The target is PhnG, a protein of the phosphonate C-P lyase system, here from Staphylococcaceae. The site is a stretch of helix and loop where exposed hydrophobic side chains sit beside a run of acidic ones, and the binder is a 117-residue nanobody.

Target sequence: MNKKRWTSLFIKYGKEEATDFLDTYRNAVPFQIISEPTEGLTMIKVREHAENSLFYIGEMLVTETKIRQEQTIGLGVVKGSNRNLSMAVAFIDLCFSLDLLTDELEQILESLEVKEAAYIEARTQEILKTKVDFDMMAE

Starting nanobody: QVQLQESGGGLVEAGGSLRLSCLGSGLFFLLREYGWFRQAPGKEREFVASIRRSGGSTNYADSVKGRFTISRDNAKNTVYLQMSSLKPEDTAVYYCAGYRRRSGYVWGQGTQVTVSS

Structure prediction before any mutation:
Amino acid sequence: MNKKRWTSLFIKYGKEEATDFLDTYRNAVPFQIISEPTEGLTMIKVREHAENSLFYIGEMLVTETKIRQEQTIGLGVVKGSNRNLSMAVAFIDLCFSLDLLTDELEQILESLEVKEAAYIEARTQEILKTKVDFDMMAE
Amino acid sequence: QVQLQESGGGLVEAGGSLRLSCLGSGLFFLLREYGWFRQAPGKEREFVASIRRSGGSTNYADSVKGRFTISRDNAKNTVYLQMSSLKPEDTAVYYCAGYRRRSGYVWGQGTQVTVSS
């Protein structure tokens, strides 16, 4: 599972699981904080088809954290103002980069994939229900 | 730094038993899997046994099944290889290893096991 995928799962479905993981294991994996959790704006980019160039179409508030264990960096960038989640994602990134606690992390991520599937199913049922009601009204 | 230190090697008669220990330090106890490998003179290093950190699942080379047992003591941060019914062909340097998916195995310094006939 690549970094974009597991980061999305934690941010969307696993905020508590991410922060609980940090609290559970932070004393077992010593690290230095290089950049404290800090809010900032990042540009939203879109690739233009005709010339294959990038545009900025807006800005998004993020919280960014950078930590290090010896020569290995963990980086946590999360949408919004959430310092604890940013730190937790940085720590998880560090653990993956060091190949530490990967079975524990994979078990959590599998549970988050189940949450994602349940969310998608529930949303699909709501969309289908709304469409049926609308069609009945229009007819 | 993360280090592995093997101990318990020595000279033993055929049919005898020996227990190897691997003490890990630093972050090695957070790796997903530990193993034992061995290397006889003039041969390539070969897999002997492995144990998962989580759940304790084990795997063995066919040549040692039923004779060797790998185990782990989380409180002592130690991985063991209990060897029994030893044969002269078990003579080798035994290495403890921690598995890292990205960088491959991390090795200890090895401990000599010599089985006399």

Numbering is sequential along each chain, with no antibody scheme. All structures and outcomes here are model predictions, so experiments could tell a different story.

At the start, the nanobody's CDR1 leucines lie against the target's hydrophobic patch around Ala28 and Leu100. Arginines from all three CDRs meet the target's Asp99, Asp103, Glu104 and Glu106. Each candidate is made from the best design so far, the current lead, and compared with it.

The first candidate changes Arg53 to Trp in CDR2, where the arginine forms a salt bridge with the target's Glu104. This is expected to weaken binding. The model finds no reliable pose for the variant, so there are no new contacts to read. The likely problem is that a neutral indole cannot replace a charge pair.

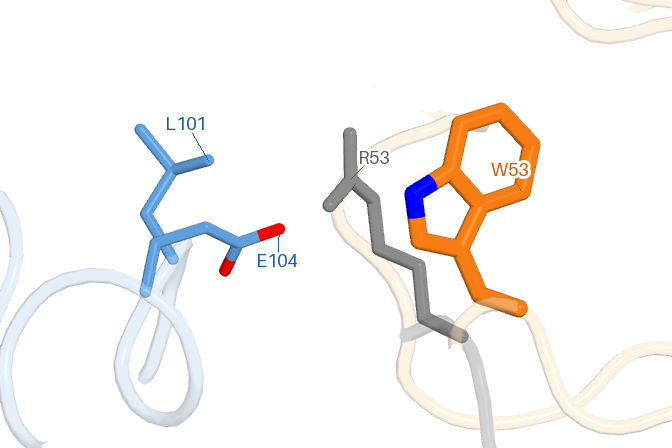
Arg53 to Trp near the target's Leu101 and Glu104, with the old side chain in gray, the new one in orange and target residues in blue. Here and below, any dashes link polar atoms that lie close in one sampled model; the discussion ignores those that don't recur across predictions.

Next come Arg100 to Lys and Arg101 to Lys, together in CDR3. Arg100 rests on the target's Asp99, while Arg101 makes a backbone hydrogen bond to Asp99 and a salt bridge with Glu106. With both applied, binding is presumably enhanced, and this becomes the current lead. Lys100 only grazes the target's Leu98 and Asp99, and Lys101 keeps the backbone bond without the salt bridge. Both positions stay positive, but the contacts don't explain the gain, and neither mutation can be credited alone.

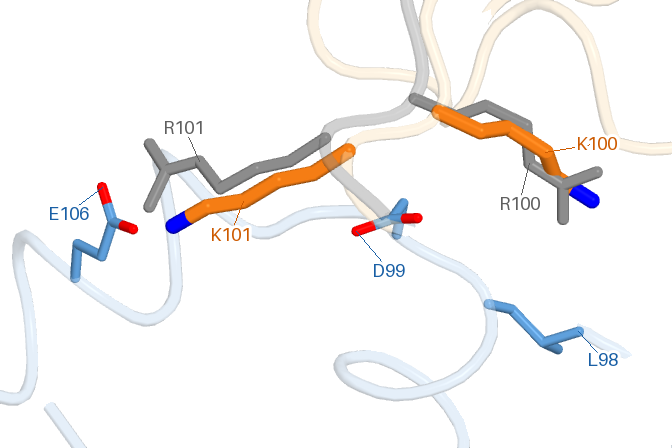
Arg100 to Lys and Arg101 to Lys, with the target's Leu98, Asp99 and Glu106.

Another candidate pairs Leu30 to Gly with Lys100 to Asn. Leu30, in CDR1, packs against the target's Ala28, Leu100 and Leu101 and shares a backbone hydrogen bond with Leu101; Lys100 has only its light touch on Leu98 and Asp99. Predicted binding deteriorates sharply, and no convincing pose emerges. Glycine removes a hydrophobic anchor and asparagine removes a charge near an acidic surface, so either could be responsible.

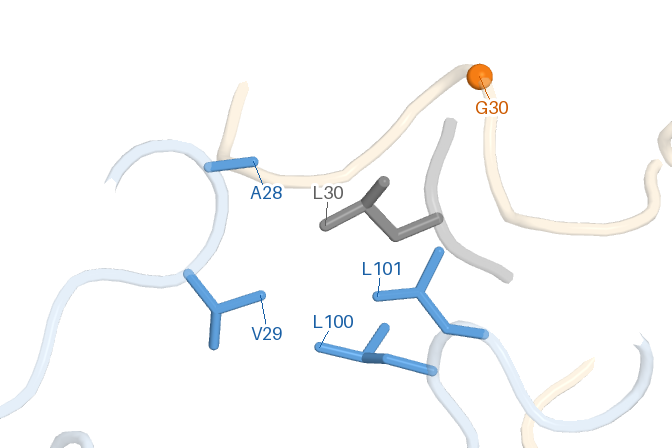
Leu30 to Gly, laid onto the earlier design's pose, with the target's Ala28, Val29, Leu100 and Leu101.

Back in CDR2, Arg53 to Ile replaces the partner of the target's Glu104 with a branched hydrocarbon. The variant's predicted affinity sinks far below the current lead, and its placement is uncertain. Isoleucine is much smaller than tryptophan and also fails, which points to the missing charge more than to bulk.

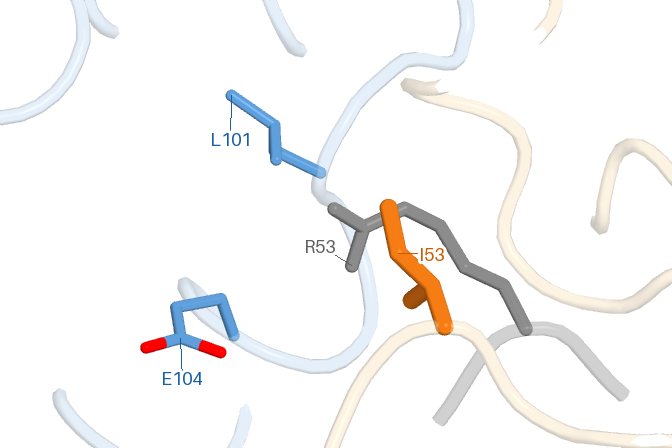
Arg53 to Ile, with the target's Leu101 and Glu104.

Lys101 to Tyr alters a CDR3 residue whose contact is a backbone hydrogen bond to the target's Asp99. The modeled complex suggests that this loosens binding, though it gives no dependable pose. Tyrosine could in principle make the same backbone bond, so the cost may come from losing a positive charge or fitting a ring into the loop.

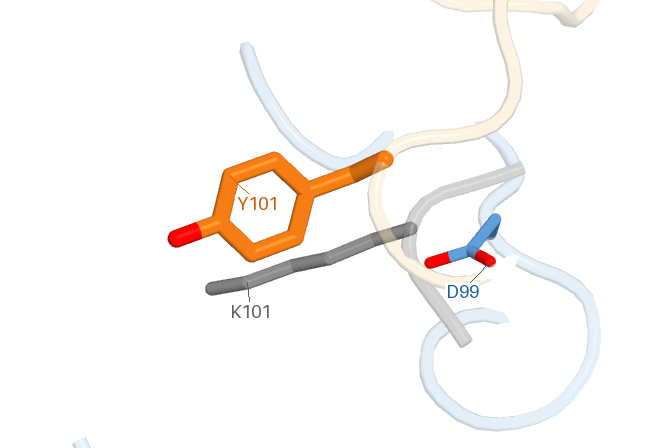
Lys101 to Tyr beside the target's Asp99.

Gly55 to Thr changes a CDR2 position that has no steady contact with the target. It is expected to improve binding, and it is carried forward. Thr55 makes no steady contact either, but its neighbor Ser54 gains a hydrogen bond to the target's Asp103. Threonine allows fewer backbone conformations than glycine, so it may hold the loop in a shape that presents the serine better.

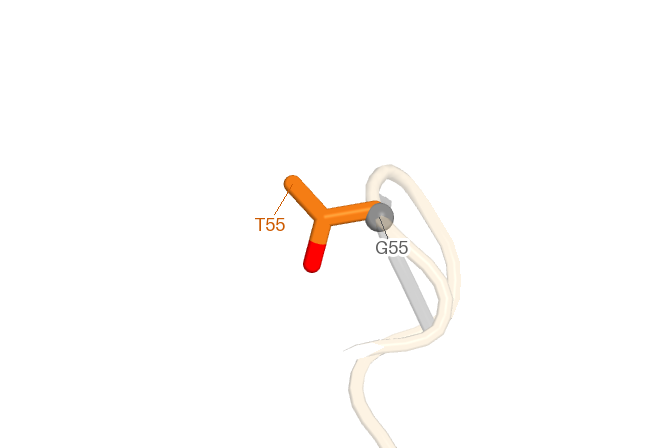
Gly55 to Thr, with no target residue close enough to be drawn.

Arg32 to Lys and Lys100 to Ile are then tried together. In the current lead, CDR1's Arg32 hydrogen bonds to the target's Thr102, packs on Asp103 and forms salt bridges with Asp103 and Glu106, while Lys100 lies against Asp99. With these applied, binding is presumably much reduced, and the model cannot settle on a pose. Lysine keeps the charge but lacks the broad guanidinium group that can serve several partners at once. Isoleucine also puts a hydrocarbon beside an aspartate, so the blame can't be assigned.

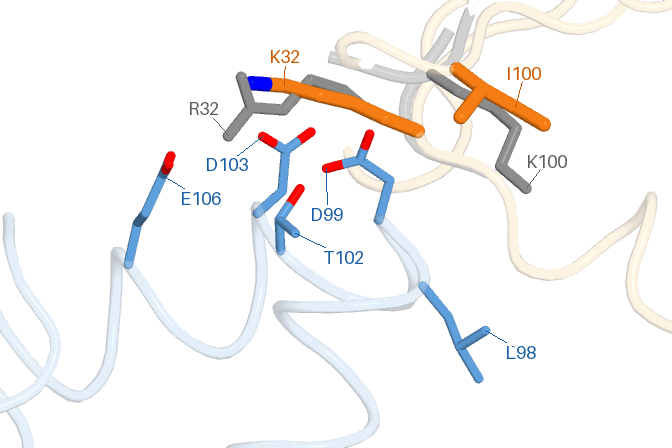
Arg32 to Lys and Lys100 to Ile, with the target's Leu98, Asp99, Thr102, Asp103 and Glu106.

Leu31 to Tyr swaps a CDR1 residue that packs on the target's Leu100. Predicted binding improves greatly, making this the current lead. Tyr31 still sits on Leu100, but the interface shifts around it. The nanobody's Phe29 now packs on the target's Ala28, Lys100 hydrogen bonds to the backbone of Leu98, and Lys101 rests on Thr102. Meanwhile, Leu30 gives up its packing and backbone bond with the target's Leu101. The larger ring plausibly reseats CDR1 in a way that also suits CDR3.

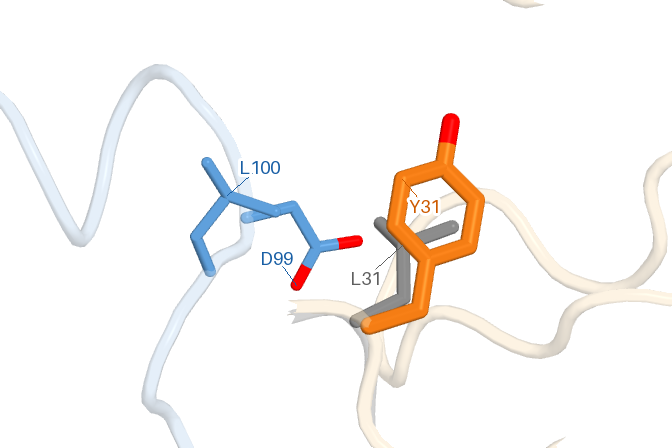
Leu31 to Tyr, with the target's Asp99 and Leu100.

At the same position, Tyr31 to Lys trades the ring on the target's Leu100 for a flexible, charged chain. This variant's affinity probably falls far below the current lead. Lys31 still touches Leu100 and hydrogen bonds to the backbone of Leu98, and some earlier contacts return, including Leu30's backbone bond to the target's Leu101. However, Phe29 leaves the target's Ala28, and Lys100 loses its hold on Leu98 and Asp99. The ring seems to support that arrangement, and extra positive charge is no substitute on a hydrophobic spot.

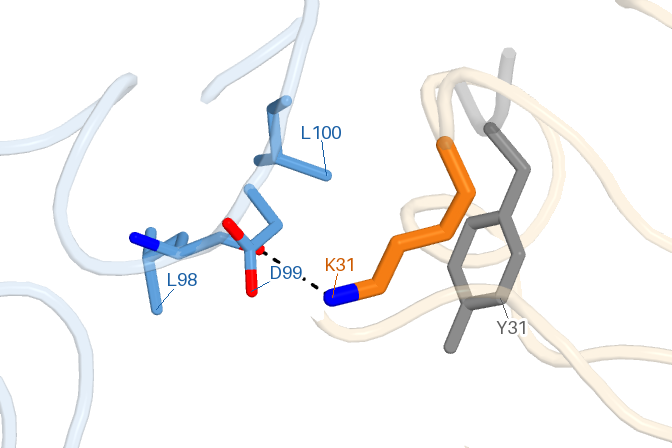
Tyr31 to Lys, with the target's Leu98, Asp99 and Leu100.

Arg32 to Ser shortens the side chain that engages the target's Thr102, Asp103 and Glu106. The modeled complex suggests that this loosens binding. Ser32 merely brushes Thr102, the arginine's salt bridges are gone, and the nanobody's Lys101 also comes off Thr102. As a single mutation, it is direct evidence that Arg32 contributes, most likely through its reach and charge.

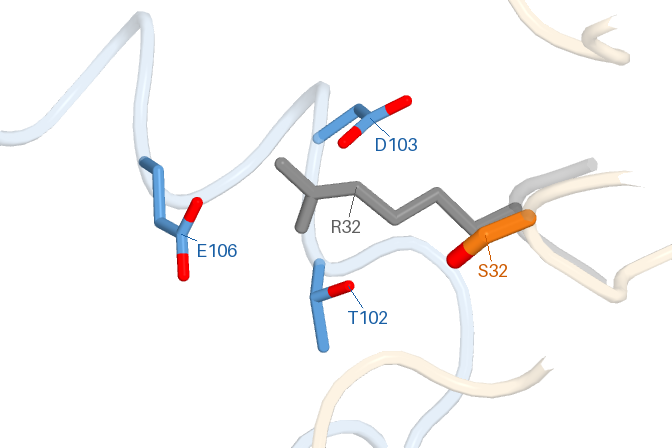
Arg32 to Ser, with the target's Thr102, Asp103 and Glu106.

Arg102 to His concerns a CDR3 residue that packs on the target's Asp99 and makes a backbone hydrogen bond to it. This is expected to leave binding about as is, so the current lead stays. His102 makes the same contacts. The position apparently works largely through its main chain, which would explain why the arginine can be spared.

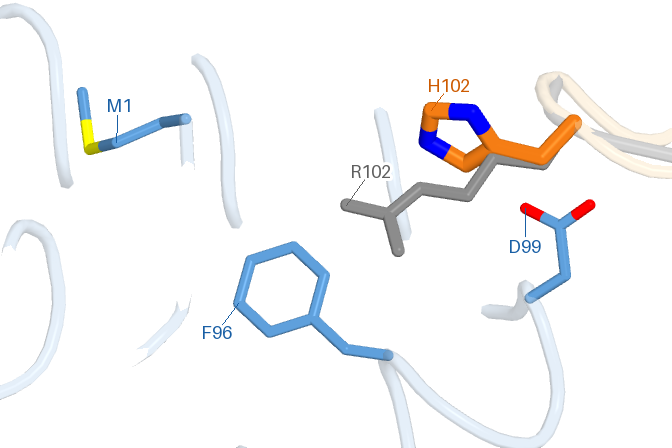
Arg102 to His, with the target's Met1, Phe96 and Asp99.

Leu30 to Phe enlarges a residue that now packs on the target's Ala28 and Leu100. With it applied, binding is presumably greatly reduced. Phe30 actually touches more of the target, adding Tyr25, Val29 and Leu101 and restoring the backbone bond to Leu101, and Arg102 gains a salt bridge with Asp99. But the nanobody's Phe29 loses Ala28. The ring may push CDR1 out of its preferred seating; in any case, more contacts need not mean a better design.

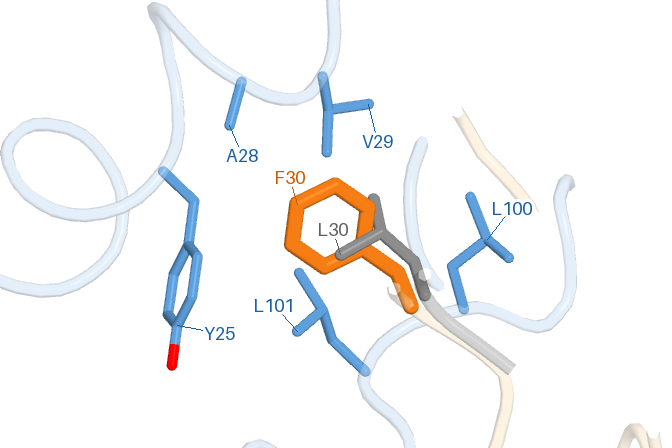
Leu30 to Phe, with the target's Tyr25, Ala28, Val29, Leu100 and Leu101.

Arg32 to His comes with Arg52 to Ser. Both arginines form salt bridges with the target's Asp103, Arg52 from CDR2, and Arg32 also reaches Thr102 and Glu106. Predicted binding deteriorates severely, with no trustworthy pose. Histidine is short and mostly neutral and serine is uncharged, so Asp103 probably loses its charged partners. Arg52's own share isn't isolated.

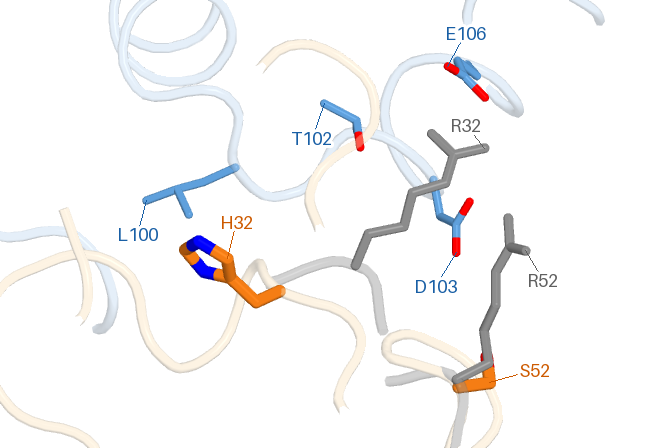
Arg32 to His and Arg52 to Ser, laid onto the earlier design's pose, with the target's Leu100, Thr102, Asp103 and Glu106.

Phe29 to Glu is combined with Leu30 to Phe. Both original residues pack on the target's Ala28, and Leu30 also on Leu100. The variant's affinity probably sinks below the current lead, though less far than with Leu30 to Phe alone. Glu29 has no steady contact, Phe30 spreads over the same patch as before, and the nanobody's Leu27 picks up the target's Val29. The contacts don't make clear why glutamate softens the loss, and it isn't tested by itself.

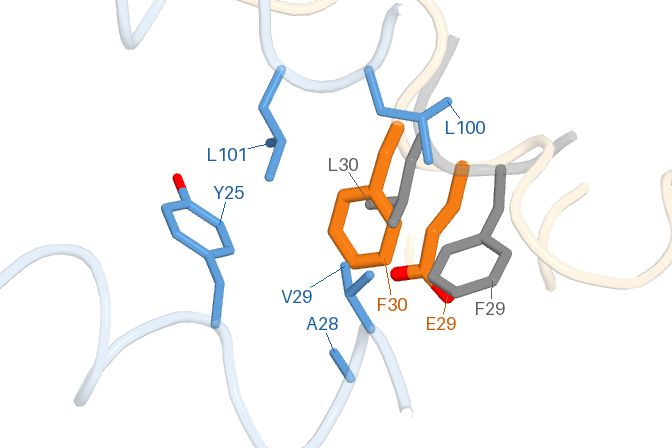
Phe29 to Glu and Leu30 to Phe, with the target's Tyr25, Ala28, Val29, Leu100 and Leu101.

Tyr99 to Arg changes a CDR3 residue with no steady target contact. The modeled complex suggests essentially no change in binding, and the mutation isn't kept. Arg99 doesn't engage the target either. Nearby, Lys100 gains packing on the target's Leu100, and Lys101 and Arg102 gain polar contacts with Asp99, while Ser103 loses its hydrogen bonds to Asp99 and Arg32 loses its bond to Thr102. These shifts seem to cancel out.

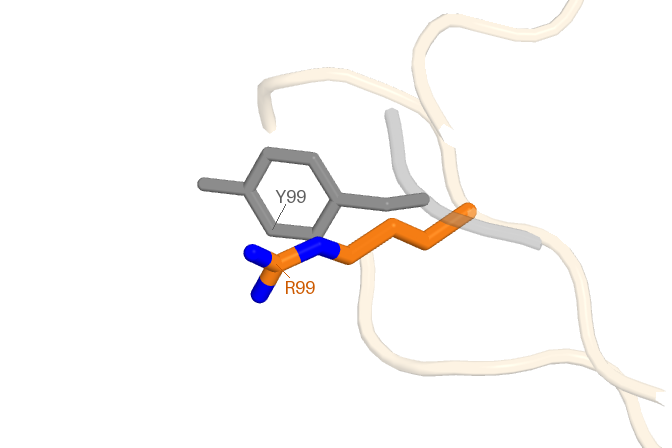
Tyr99 to Arg, with no target residue close enough to be drawn.

Arg53 to Pro again replaces the salt bridge partner of the target's Glu104. This is expected to weaken binding considerably. Pro53 has no steady contact with the target. Proline may also distort CDR2, but what it shares with tryptophan and isoleucine is that none can pair with the glutamate.

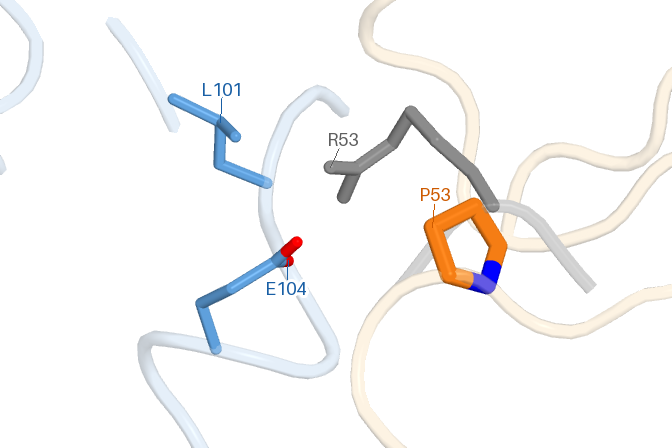
Arg53 to Pro, with the target's Leu101 and Glu104.

The best design overall carries Leu31 to Tyr, Gly55 to Thr, Arg100 to Lys and Arg101 to Lys. It is predicted to bind far better than the start, and its interface is modeled with confidence.

Final nanobody: QVQLQESGGGLVEAGGSLRLSCLGSGLFFLYREYGWFRQAPGKEREFVASIRRSTGSTNYADSVKGRFTISRDNAKNTVYLQMSSLKPEDTAVYYCAGYKKRSGYVWGQGTQVTVSS

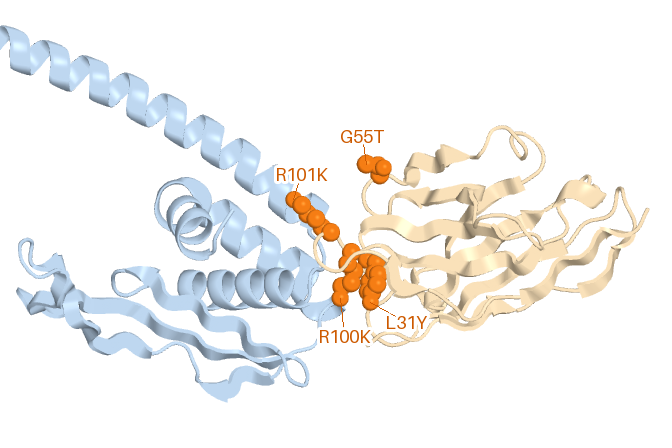
The whole final complex, with the target in pale blue, the nanobody in pale orange and the side chains that differ from the start as orange spheres.

For this target, the predictions favor a fitted hydrophobic CDR1 beside well-placed positive charges. The nanobody's Leu27, Phe29, Leu30 and Tyr31 cover the target's Ala28 and Leu100. Position 31 does best with tyrosine's ring and poorly with lysine, while position 30 prefers leucine to the larger phenylalanine.

On the acidic side, the predictions favor keeping Arg32 for the target's Thr102, Asp103 and Glu106, and Arg53 for Glu104. Arg52 and Ser54 also hold Asp103, apparently helped by threonine at 55. In CDR3, the lysine pair is preferred: Lys100 meets the target's Leu98 and Asp99, and Lys101 ends up against Thr102 and salt-bridged to Glu106. Arg102 and Ser103 hydrogen bond to the target's Asp99, and nanobody positions 99 and 102 each tolerate the one substitution tried. The changes to avoid are neutral replacements at nanobody positions 32, 53 and 101, and CDR1 mutations that gain contacts while pulling Phe29 off the target's Ala28.